Minibinder variants against a bacterial cupin domain protein

The target was a bacterial (S)-ureidoglycine aminohydrolase cupin domain-containing protein.

Target sequence, which may be a single domain of the protein: MATPTSSAHDTANIDLGAKAEKPNATIPGTADAAVTVWEDDRIDTGLWECTPGAFAATRVGYTEICTILSGTVTLEVEGAEPELFGPGDVMVTPSGWEGTWIVHEPLRKHYTIIKD

Starting minibinder, 94 residues: NEEENEDGFEGLTPTEREAKLELIKASGRIVRGYLKKGLKKIKESVKKEPHKYRKFLEEFKKLKEEYEKIENEEVEEIVKVVEEGIKLLEEALQ

Computed backbone of the complex, before any changes:
Amino acid sequence: MATPTSSAHDTANIDLGAKAEKPNATIPGTADAAVTVWEDDRIDTGLWECTPGAFAATRVGYTEICTILSGTVTLEVEGAEPELFGPGDVMVTPSGWEGTWIVHEPLRKHYTIIKD
Amino acid sequence: NEEENEDGFEGLTPTEREAKLELIKASGRIVRGYLKKGLKKIKESVKKEPHKYRKFLEEFKKLKEEYEKIENEEVEEIVKVVEEGIKLLEEALQ
């Protein structure tokens, strides 16, 4: 049996749908939306976007690899220096990671979640 | 409160204004983190990754440009911090 390609083209312009306020927002009104390109029991990869704002995040049972497509974000981890990311940058938040995302401009990323 | 002025928050509700202010304060905290590292350490990092720090300089300039339009005392103090961050990065990149 053939296994077809799952793909997304022109990722900057794909409509990701209506944003919803994030439950872990630390600045009220922080909202996101996503579409999945591929998901199975090992991985979840797709596109995600978020309003300017901030939210707390943890990685329990998975690692997330992101490439920033547009916008800018800072990651804050307690005890570490904050780090700023923009278009073309890659970040990895491994399983066990905890921190805050501070979204400075409307942010879009390609994400890949690798389940432990 | 007093009559609401046009102050660079472009038609935001009071709640939306407060959320934007909190984001601006968070940005100021981030820039202060770079200032705390100091010129010597930043120069060392710039030698290794000059394109990364040129991108940071570009982003700090965008923050300054956005924030200077806002007539708010707390934001004005943060603009001064961002201006210091820009000067730090400009000197480190020379």

All structures and binding effects described here were predicted by computer, and none was measured in a laboratory.

The first design made the changes Tyr34Lys/Glu59His in the starting binder, its parent, and predicted affinity fell. In the parent, Tyr34 on helix 1 only grazed target Pro82, Glu83 and Leu84, while Glu59 on helix 3 lay against target Thr72 and Leu84, near the like charge of target Glu105. The variant could not be placed reliably on the target, so there were no new contacts to interpret, and the loss could not be assigned to either change. Neither was kept.

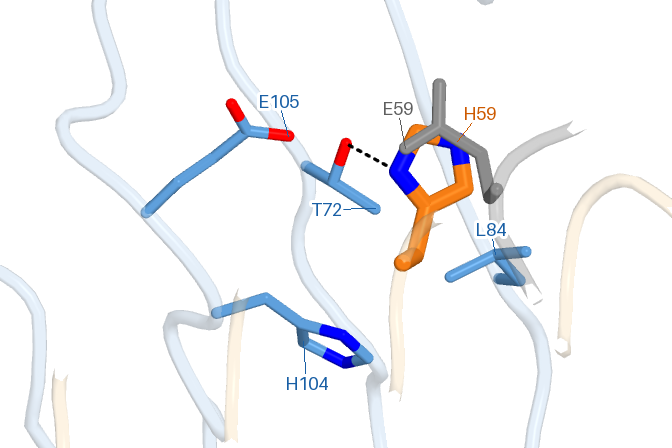
Glu59His beside target Thr72, Leu84, His104 and Glu105, with the old side chain in gray, the new one in orange and target residues in blue. The close-ups each come from a single predicted structure, whose polar contacts are dashed; the description keeps to bonds found in a majority of the models.

Ala19Leu, on helix 1, also lowered predicted affinity. The small alanine had just reached Ile27 and Pro28 in a target loop. A leucine might have extended that nonpolar contact, but the design had no dependable bound arrangement, and the contacts did not reveal why. Ala19 stayed.

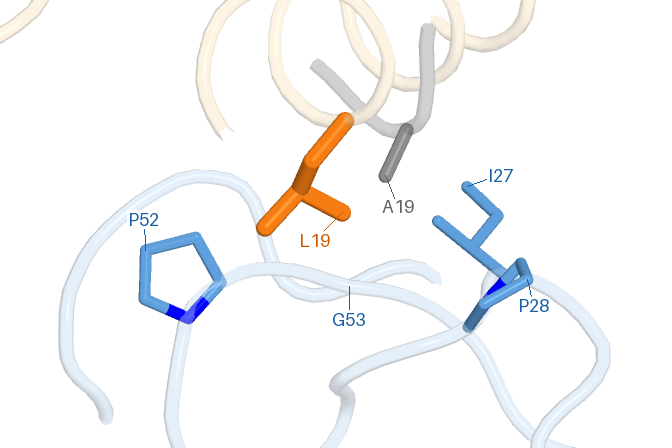
Ala19Leu with target Ile27, Pro28, Pro52 and Gly53.

With Lys55Glu on helix 3, predicted affinity fell sharply. Lys55 had formed a salt bridge with target Asp89 and a hydrogen bond to the backbone of target Pro87. The variant's position on the target was uncertain, but a glutamate could supply neither interaction and would probably be repelled by the aspartate. The parent was retained.

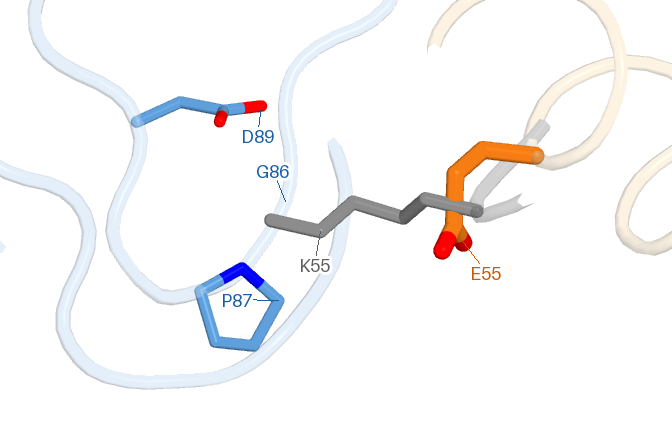
Lys55Glu with target Gly86, Pro87 and Asp89.

Leu23Ile was expected to reduce affinity greatly. From helix 1, Leu23 rested against target Ile27, Pro52 and Gly53, where two loops came together, and with isoleucine no convincing complex emerged. The two side chains have the same size and similar hydrophobicity, but isoleucine branches closer to the backbone, which suggested that the site was sensitive to shape. The change was dropped.

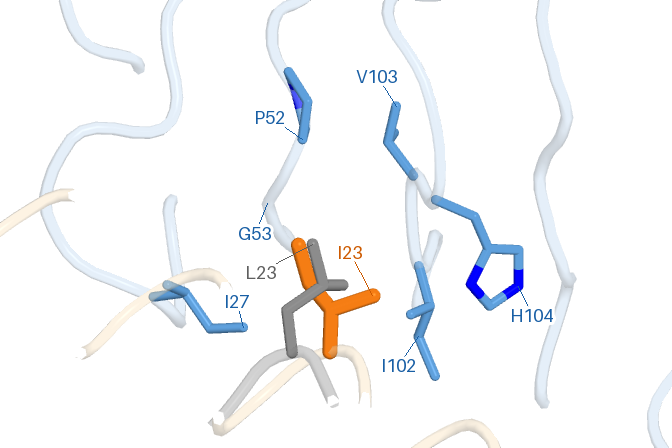
Leu23Ile among target Ile27, Pro52, Gly53, Ile102, Val103 and His104.

Predicted affinity was also much lower for Leu23Lys/Arg29Phe, both on helix 1. One change put a charge into the nonpolar site of Leu23, and the other removed the salt bridge from Arg29 to target Glu76. Either could have been costly, and with no trustworthy model of the complex their effects could not be separated. The starting binder remained the parent.

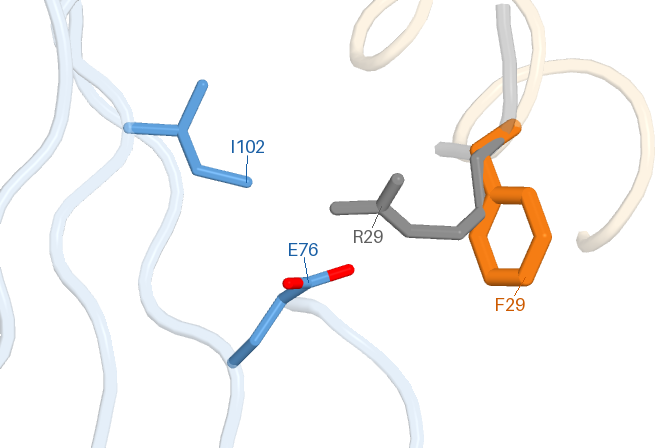
Arg29Phe near target Glu76 and Ile102, with the variant superimposed on the parent's bound position.

The next design carried Glu22Met/Lys55Arg, and predicted affinity rose. On helix 1, Glu22 had touched only Ile27 of the target, whereas methionine reached Pro28 as well, a plausible benefit of a flexible, nonpolar side chain on that loop. Arg55 preserved the salt bridge to target Asp89 and the backbone hydrogen bond to Pro87, and it also lay against target Gly86 and hydrogen-bonded to its backbone. Arginine's broad guanidinium group is suited to engaging several acceptors at once. Either change could have produced the gain, and both went into the new parent.

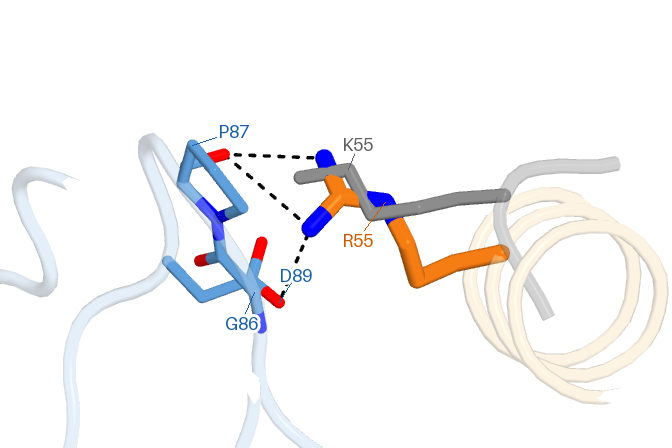
Lys55Arg with target Gly86, Pro87 and Asp89.

Lys37Arg, on helix 1, left predicted affinity about where it was. Both side chains leaned on target Glu81 and formed a salt bridge with it, so arginine appeared to add nothing that lysine had not already supplied. Lys37 was kept.

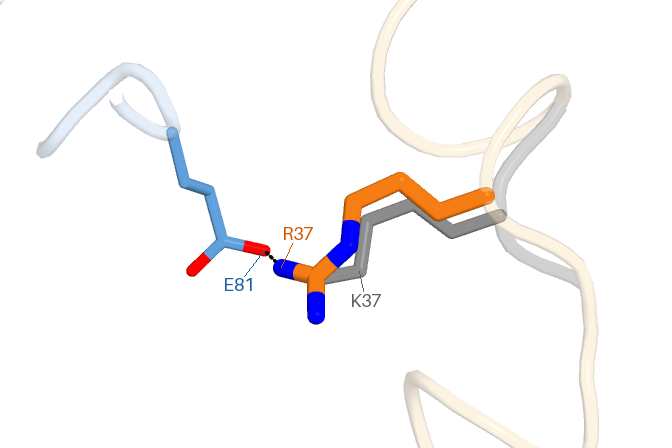
Lys37Arg next to target Glu81.

For Leu23Tyr/Ile30Leu, predicted affinity dropped steeply. In this parent, Leu23 contacted target Ile27, Pro52, Gly53 and Val103, and Ile30, two turns along helix 1, sat on the target strand residues Thr74 and Ile102. The variant had no well-defined binding position. A bulky tyrosine may have fitted poorly at the shape-sensitive position 23, although the altered branching at position 30 could also have contributed. The pair was discarded.

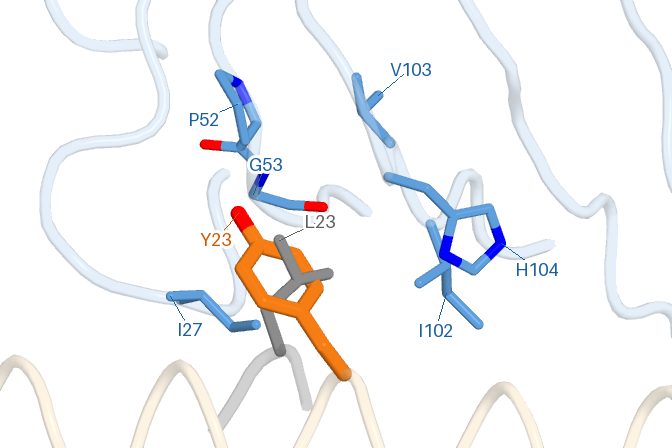
Leu23Tyr among target Ile27, Pro52, Gly53, Ile102, Val103 and His104.

Phe56Leu/Glu59His, both on helix 3, was expected to enhance affinity substantially. Phe56 had lain against target Glu83 and Leu84, and the smaller leucine kept only the Leu84 contact. His59 also stayed on Leu84, traded target Thr72 for His104, and no longer held a negative charge near target Glu105. Relief of that repulsion was a reasonable explanation, as was a better fit at position 56, but neither change was tested alone. Glu59His had also been part of the unfavorable first design, so it did not guarantee a gain. This design became the parent.

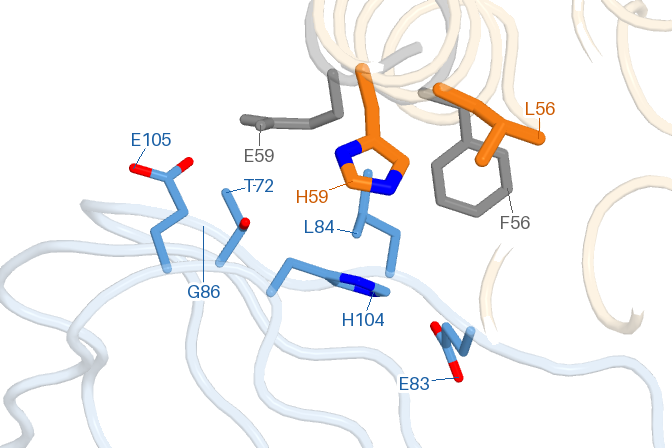
Phe56Leu and Glu59His with target Thr72, Glu83, Leu84, Gly86, His104 and Glu105.

His59Leu made little difference to predicted affinity. Leucine touched the same target residues, Leu84 and His104, which implied that the histidine ring was not essential. Elsewhere, binder Arg55 gained contact with target Leu84 and Gly86, while target Glu81 lost its contact with binder Tyr34 and its hydrogen bond with binder Tyr53. His59 remained in place.

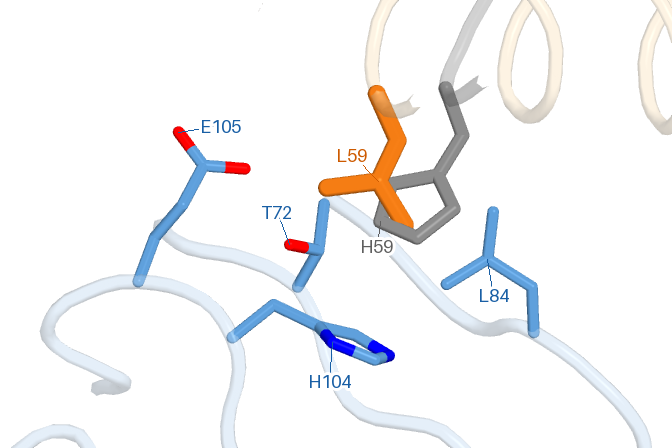
His59Leu with target Thr72, Leu84, His104 and Glu105.

Predicted affinity was lower with Ala19Leu/Lys62Ala. Leu19 settled onto target Ile27 and Pro28, which alanine had only skimmed, and binder Tyr34 picked up target Pro82. On helix 3, Ala62 lost the lysine's salt bridge to target Glu105 and made no lasting contact in its place. That loss may have mattered, but Ala19Leu had already been unfavorable alone in the starting binder, so the salt bridge could not simply be blamed. Neither change was carried forward.

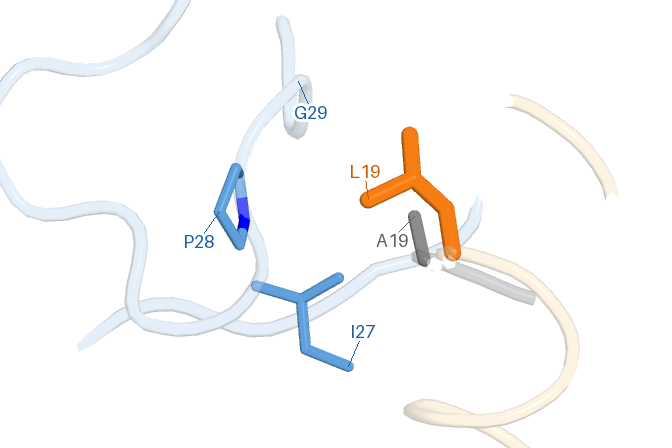
Ala19Leu beside target Ile27, Pro28 and Gly29.

Arg29Lys/Leu56Asp brought a large fall in predicted affinity. The parent paired Arg29 with target Glu76 and set Leu56 against target Leu84, whereas the variant yielded no reliable complex. Lysine retained the positive charge with a shorter reach, and aspartate put an acid opposite a hydrophobic side chain in an already acidic part of the target. The second seemed the harsher change chemically, but the design did not distinguish them, and the parent stood.

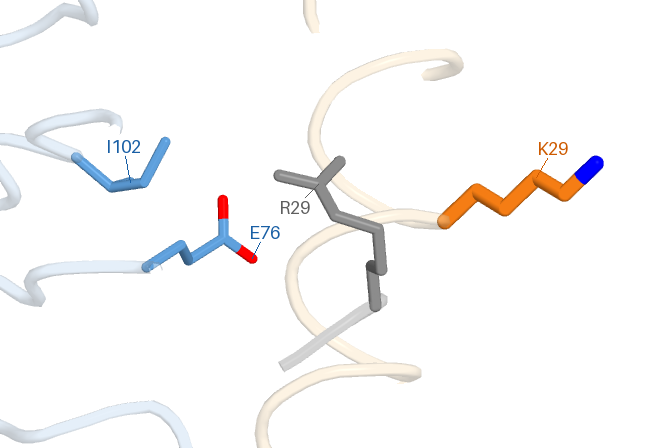
Arg29Lys near target Glu76 and Ile102, with the variant overlaid on the parent's bound position.

With Ala19Phe/His59Ile, predicted affinity was again far lower. Phe19 rested on target Pro28 alone, and Ile59 touched target Thr72 and Leu84 but no longer His104. Binder Arg55 gained contact with target Pro87. However, binder Tyr34 lost its contact with target Glu81 and its hydrogen bond to the Pro82 backbone, and binder Lys52 no longer lay against target Glu83. These scattered effects suggested that the large ring, the branched isoleucine or both had shifted the seating of the helices. Both changes were set aside.

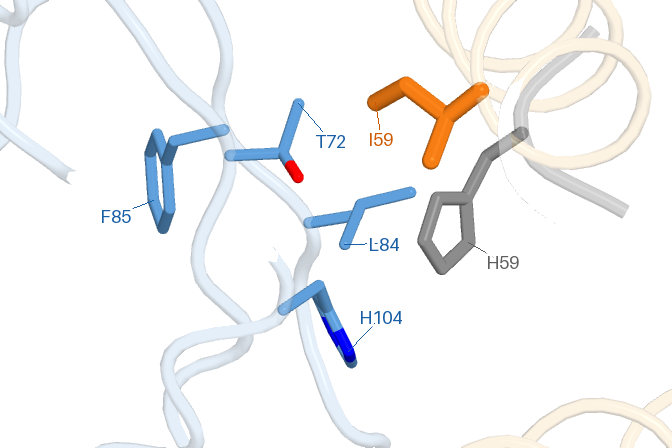
His59Ile with target Thr72, Leu84, Phe85 and His104.

Gly33Trp, on helix 1, raised predicted affinity. Glycine had made no consistent contact, whereas the tryptophan lay across target Glu81 and Pro82. Nearby, binder Tyr34 gained a hydrogen bond to Glu81 and contact with Pro82. Binder Lys37 lost its salt bridge to Glu81, while binder Lys52 formed one and gave up its packing against target Glu83. The gain probably came from covering the proline with a broad aromatic ring, perhaps helped by these rearrangements and by removing a flexible glycine from a helix. Trp33 was carried into the new parent.

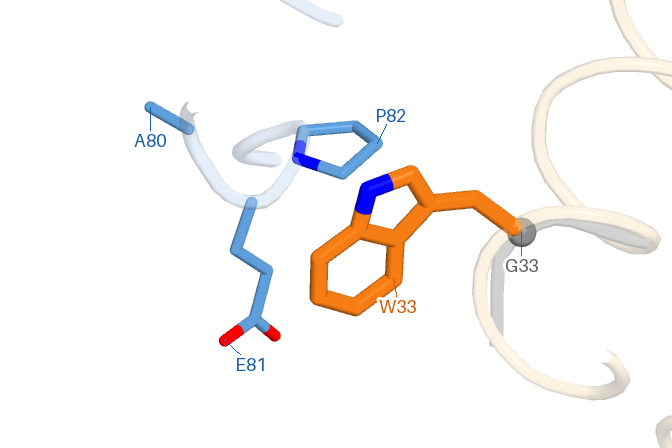
Gly33Trp with target Ala80, Glu81 and Pro82.

Met22Arg/His59Leu was expected to reduce affinity. Arg22 still touched target Ile27 and Pro28, Leu59 still touched target Leu84 and His104, and binder Arg55 added contact with target Gly86, so the contacts offered no clear explanation. His59Leu had been neutral in the previous parent, which cast some suspicion on placing arginine against a nonpolar loop, but that change was not tested alone. The parent was unchanged.

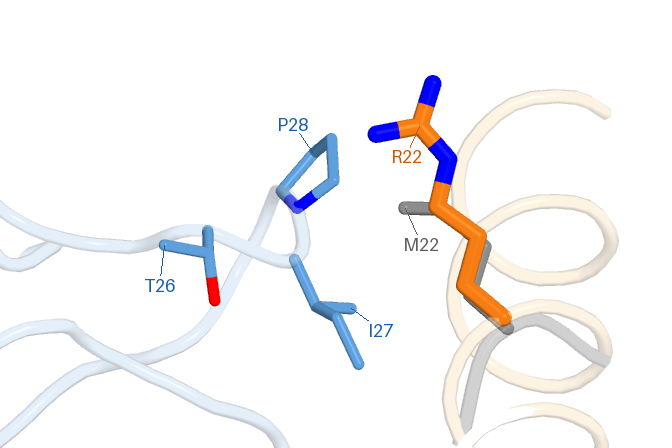
Met22Arg beside target Thr26, Ile27 and Pro28.

After Ala26Phe on helix 1, predicted affinity was essentially level. Alanine had touched only target Ile102, and phenylalanine extended to target Thr26, Ile27 and Ala54 as well. There was evidently room for a ring, but the wider contact brought no clear benefit, and Ala26 was retained.

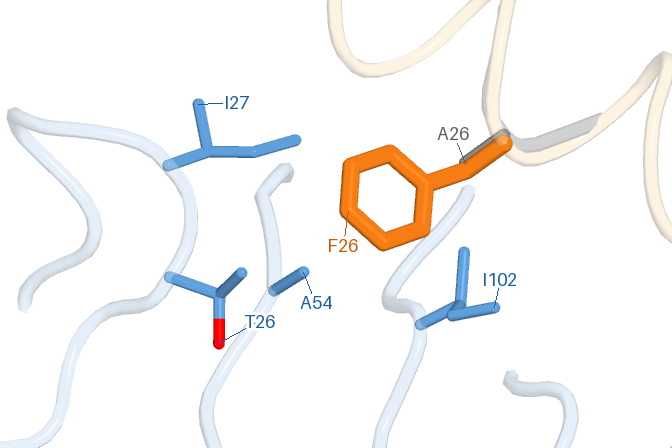
Ala26Phe with target Thr26, Ile27, Ala54 and Ile102.

Leu23Tyr/Lys52Met lowered predicted affinity by a wide margin. Tyr23 kept target Ile27 but left Pro52 and Gly53 for Ile102 and His104, hydrogen-bonding to the histidine, and binder Ile30 lost its own contact with Ile102. On helix 3, Met52 gave up the lysine's salt bridges to target Glu81 and Glu83 and only brushed Glu81 and Leu84. The new hydrogen bond apparently could not offset the disturbed packing, the lost charge pairs or both. The design was not kept.

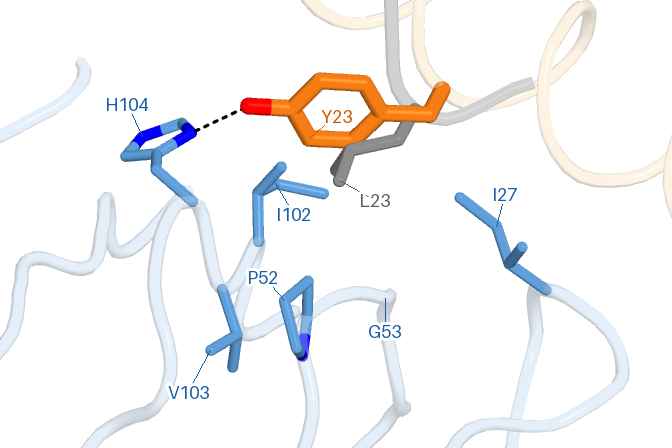
Leu23Tyr with target Ile27, Pro52, Gly53, Ile102, Val103 and His104.

Lys62Ile had no appreciable effect on predicted affinity. The salt bridge to target Glu105 disappeared, and isoleucine found no stable partner on the target. That bridge therefore seemed to contribute little, which was consistent with Leu19 having been the liability in Ala19Leu/Lys62Ala. The parent kept Lys62.

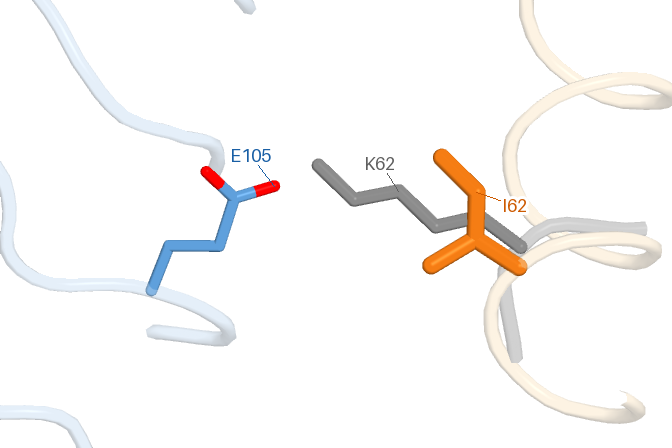
Lys62Ile near target Glu105.

With Met22Gln, predicted affinity held roughly steady. Glutamine maintained the contact with target Ile27 and lost the one with Pro28. Reaching the proline thus appeared dispensable, and a polar but uncharged side chain served about as well as a nonpolar one. Met22 stayed.

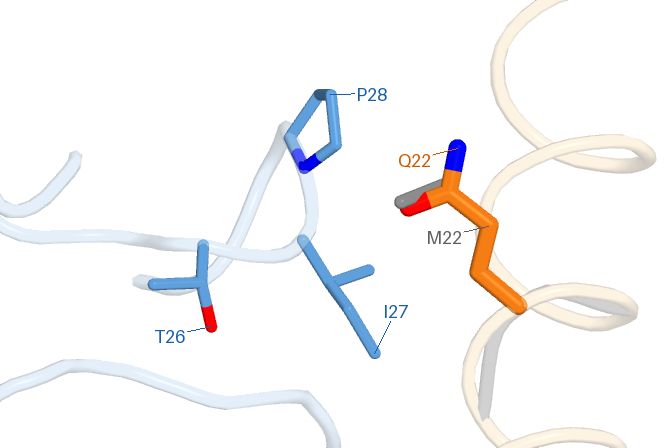
Met22Gln beside target Thr26, Ile27 and Pro28.

The best design overall was the parent established by Gly33Trp, which differed from the starting binder by Glu22Met/Gly33Trp/Lys55Arg/Phe56Leu/Glu59His. Its predicted affinity was far higher than that of the start, and its interface was modelled with confidence.

Its sequence: NEEENEDGFEGLTPTEREAKLMLIKASGRIVRWYLKKGLKKIKESVKKEPHKYRRLLEHFKKLKEEYEKIENEEVEEIVKVVEEGIKLLEEALQ

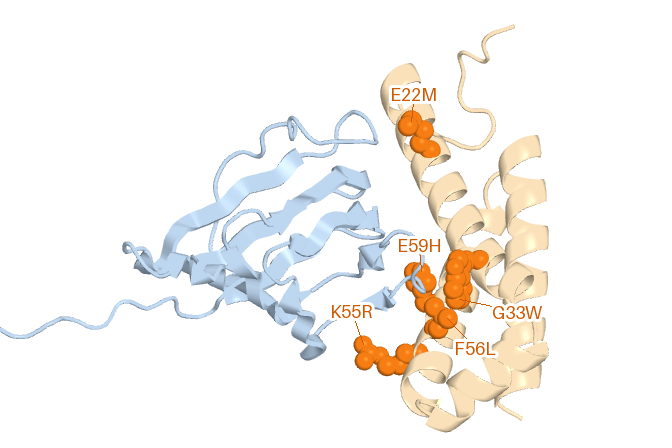
The whole final complex, with the target in pale blue, the binder in pale orange and the side chains that differ from the start as orange spheres.

Taken together, the predictions favored a binder that laid mostly nonpolar side chains from helices 1 and 3 on the target and met the surrounding acids with positive charges. On helix 1, that meant leucine at position 23 against target Ile27, Pro52 and Gly53, and tryptophan at 33 over target Glu81 and Pro82. An uncharged methionine or glutamine suited position 22. On helix 3, the favored combination was leucine at 56 on target Leu84, histidine or leucine at 59 against target Leu84 and His104, and arginine at 55 facing target Asp89.

The best design also kept Ile30 on target Thr74 and Ile102, Arg29 paired with target Glu76, Lys52 paired with target Glu81 and Glu83, and Tyr34 and Tyr53 hydrogen-bonded to Glu81. None of these binder residues was changed alone, so their individual importance remained uncertain. Positions 26, 37 and 62 accepted phenylalanine, arginine and isoleucine, respectively, with little predicted effect. The predictions argued against replacing Leu23, even with isoleucine, against enlarging Ala19, and against an acid at 55. More tentatively, because the evidence came from paired changes, they also disfavored acids at 56 and 59, isoleucine at 59 and a charged side chain at 22.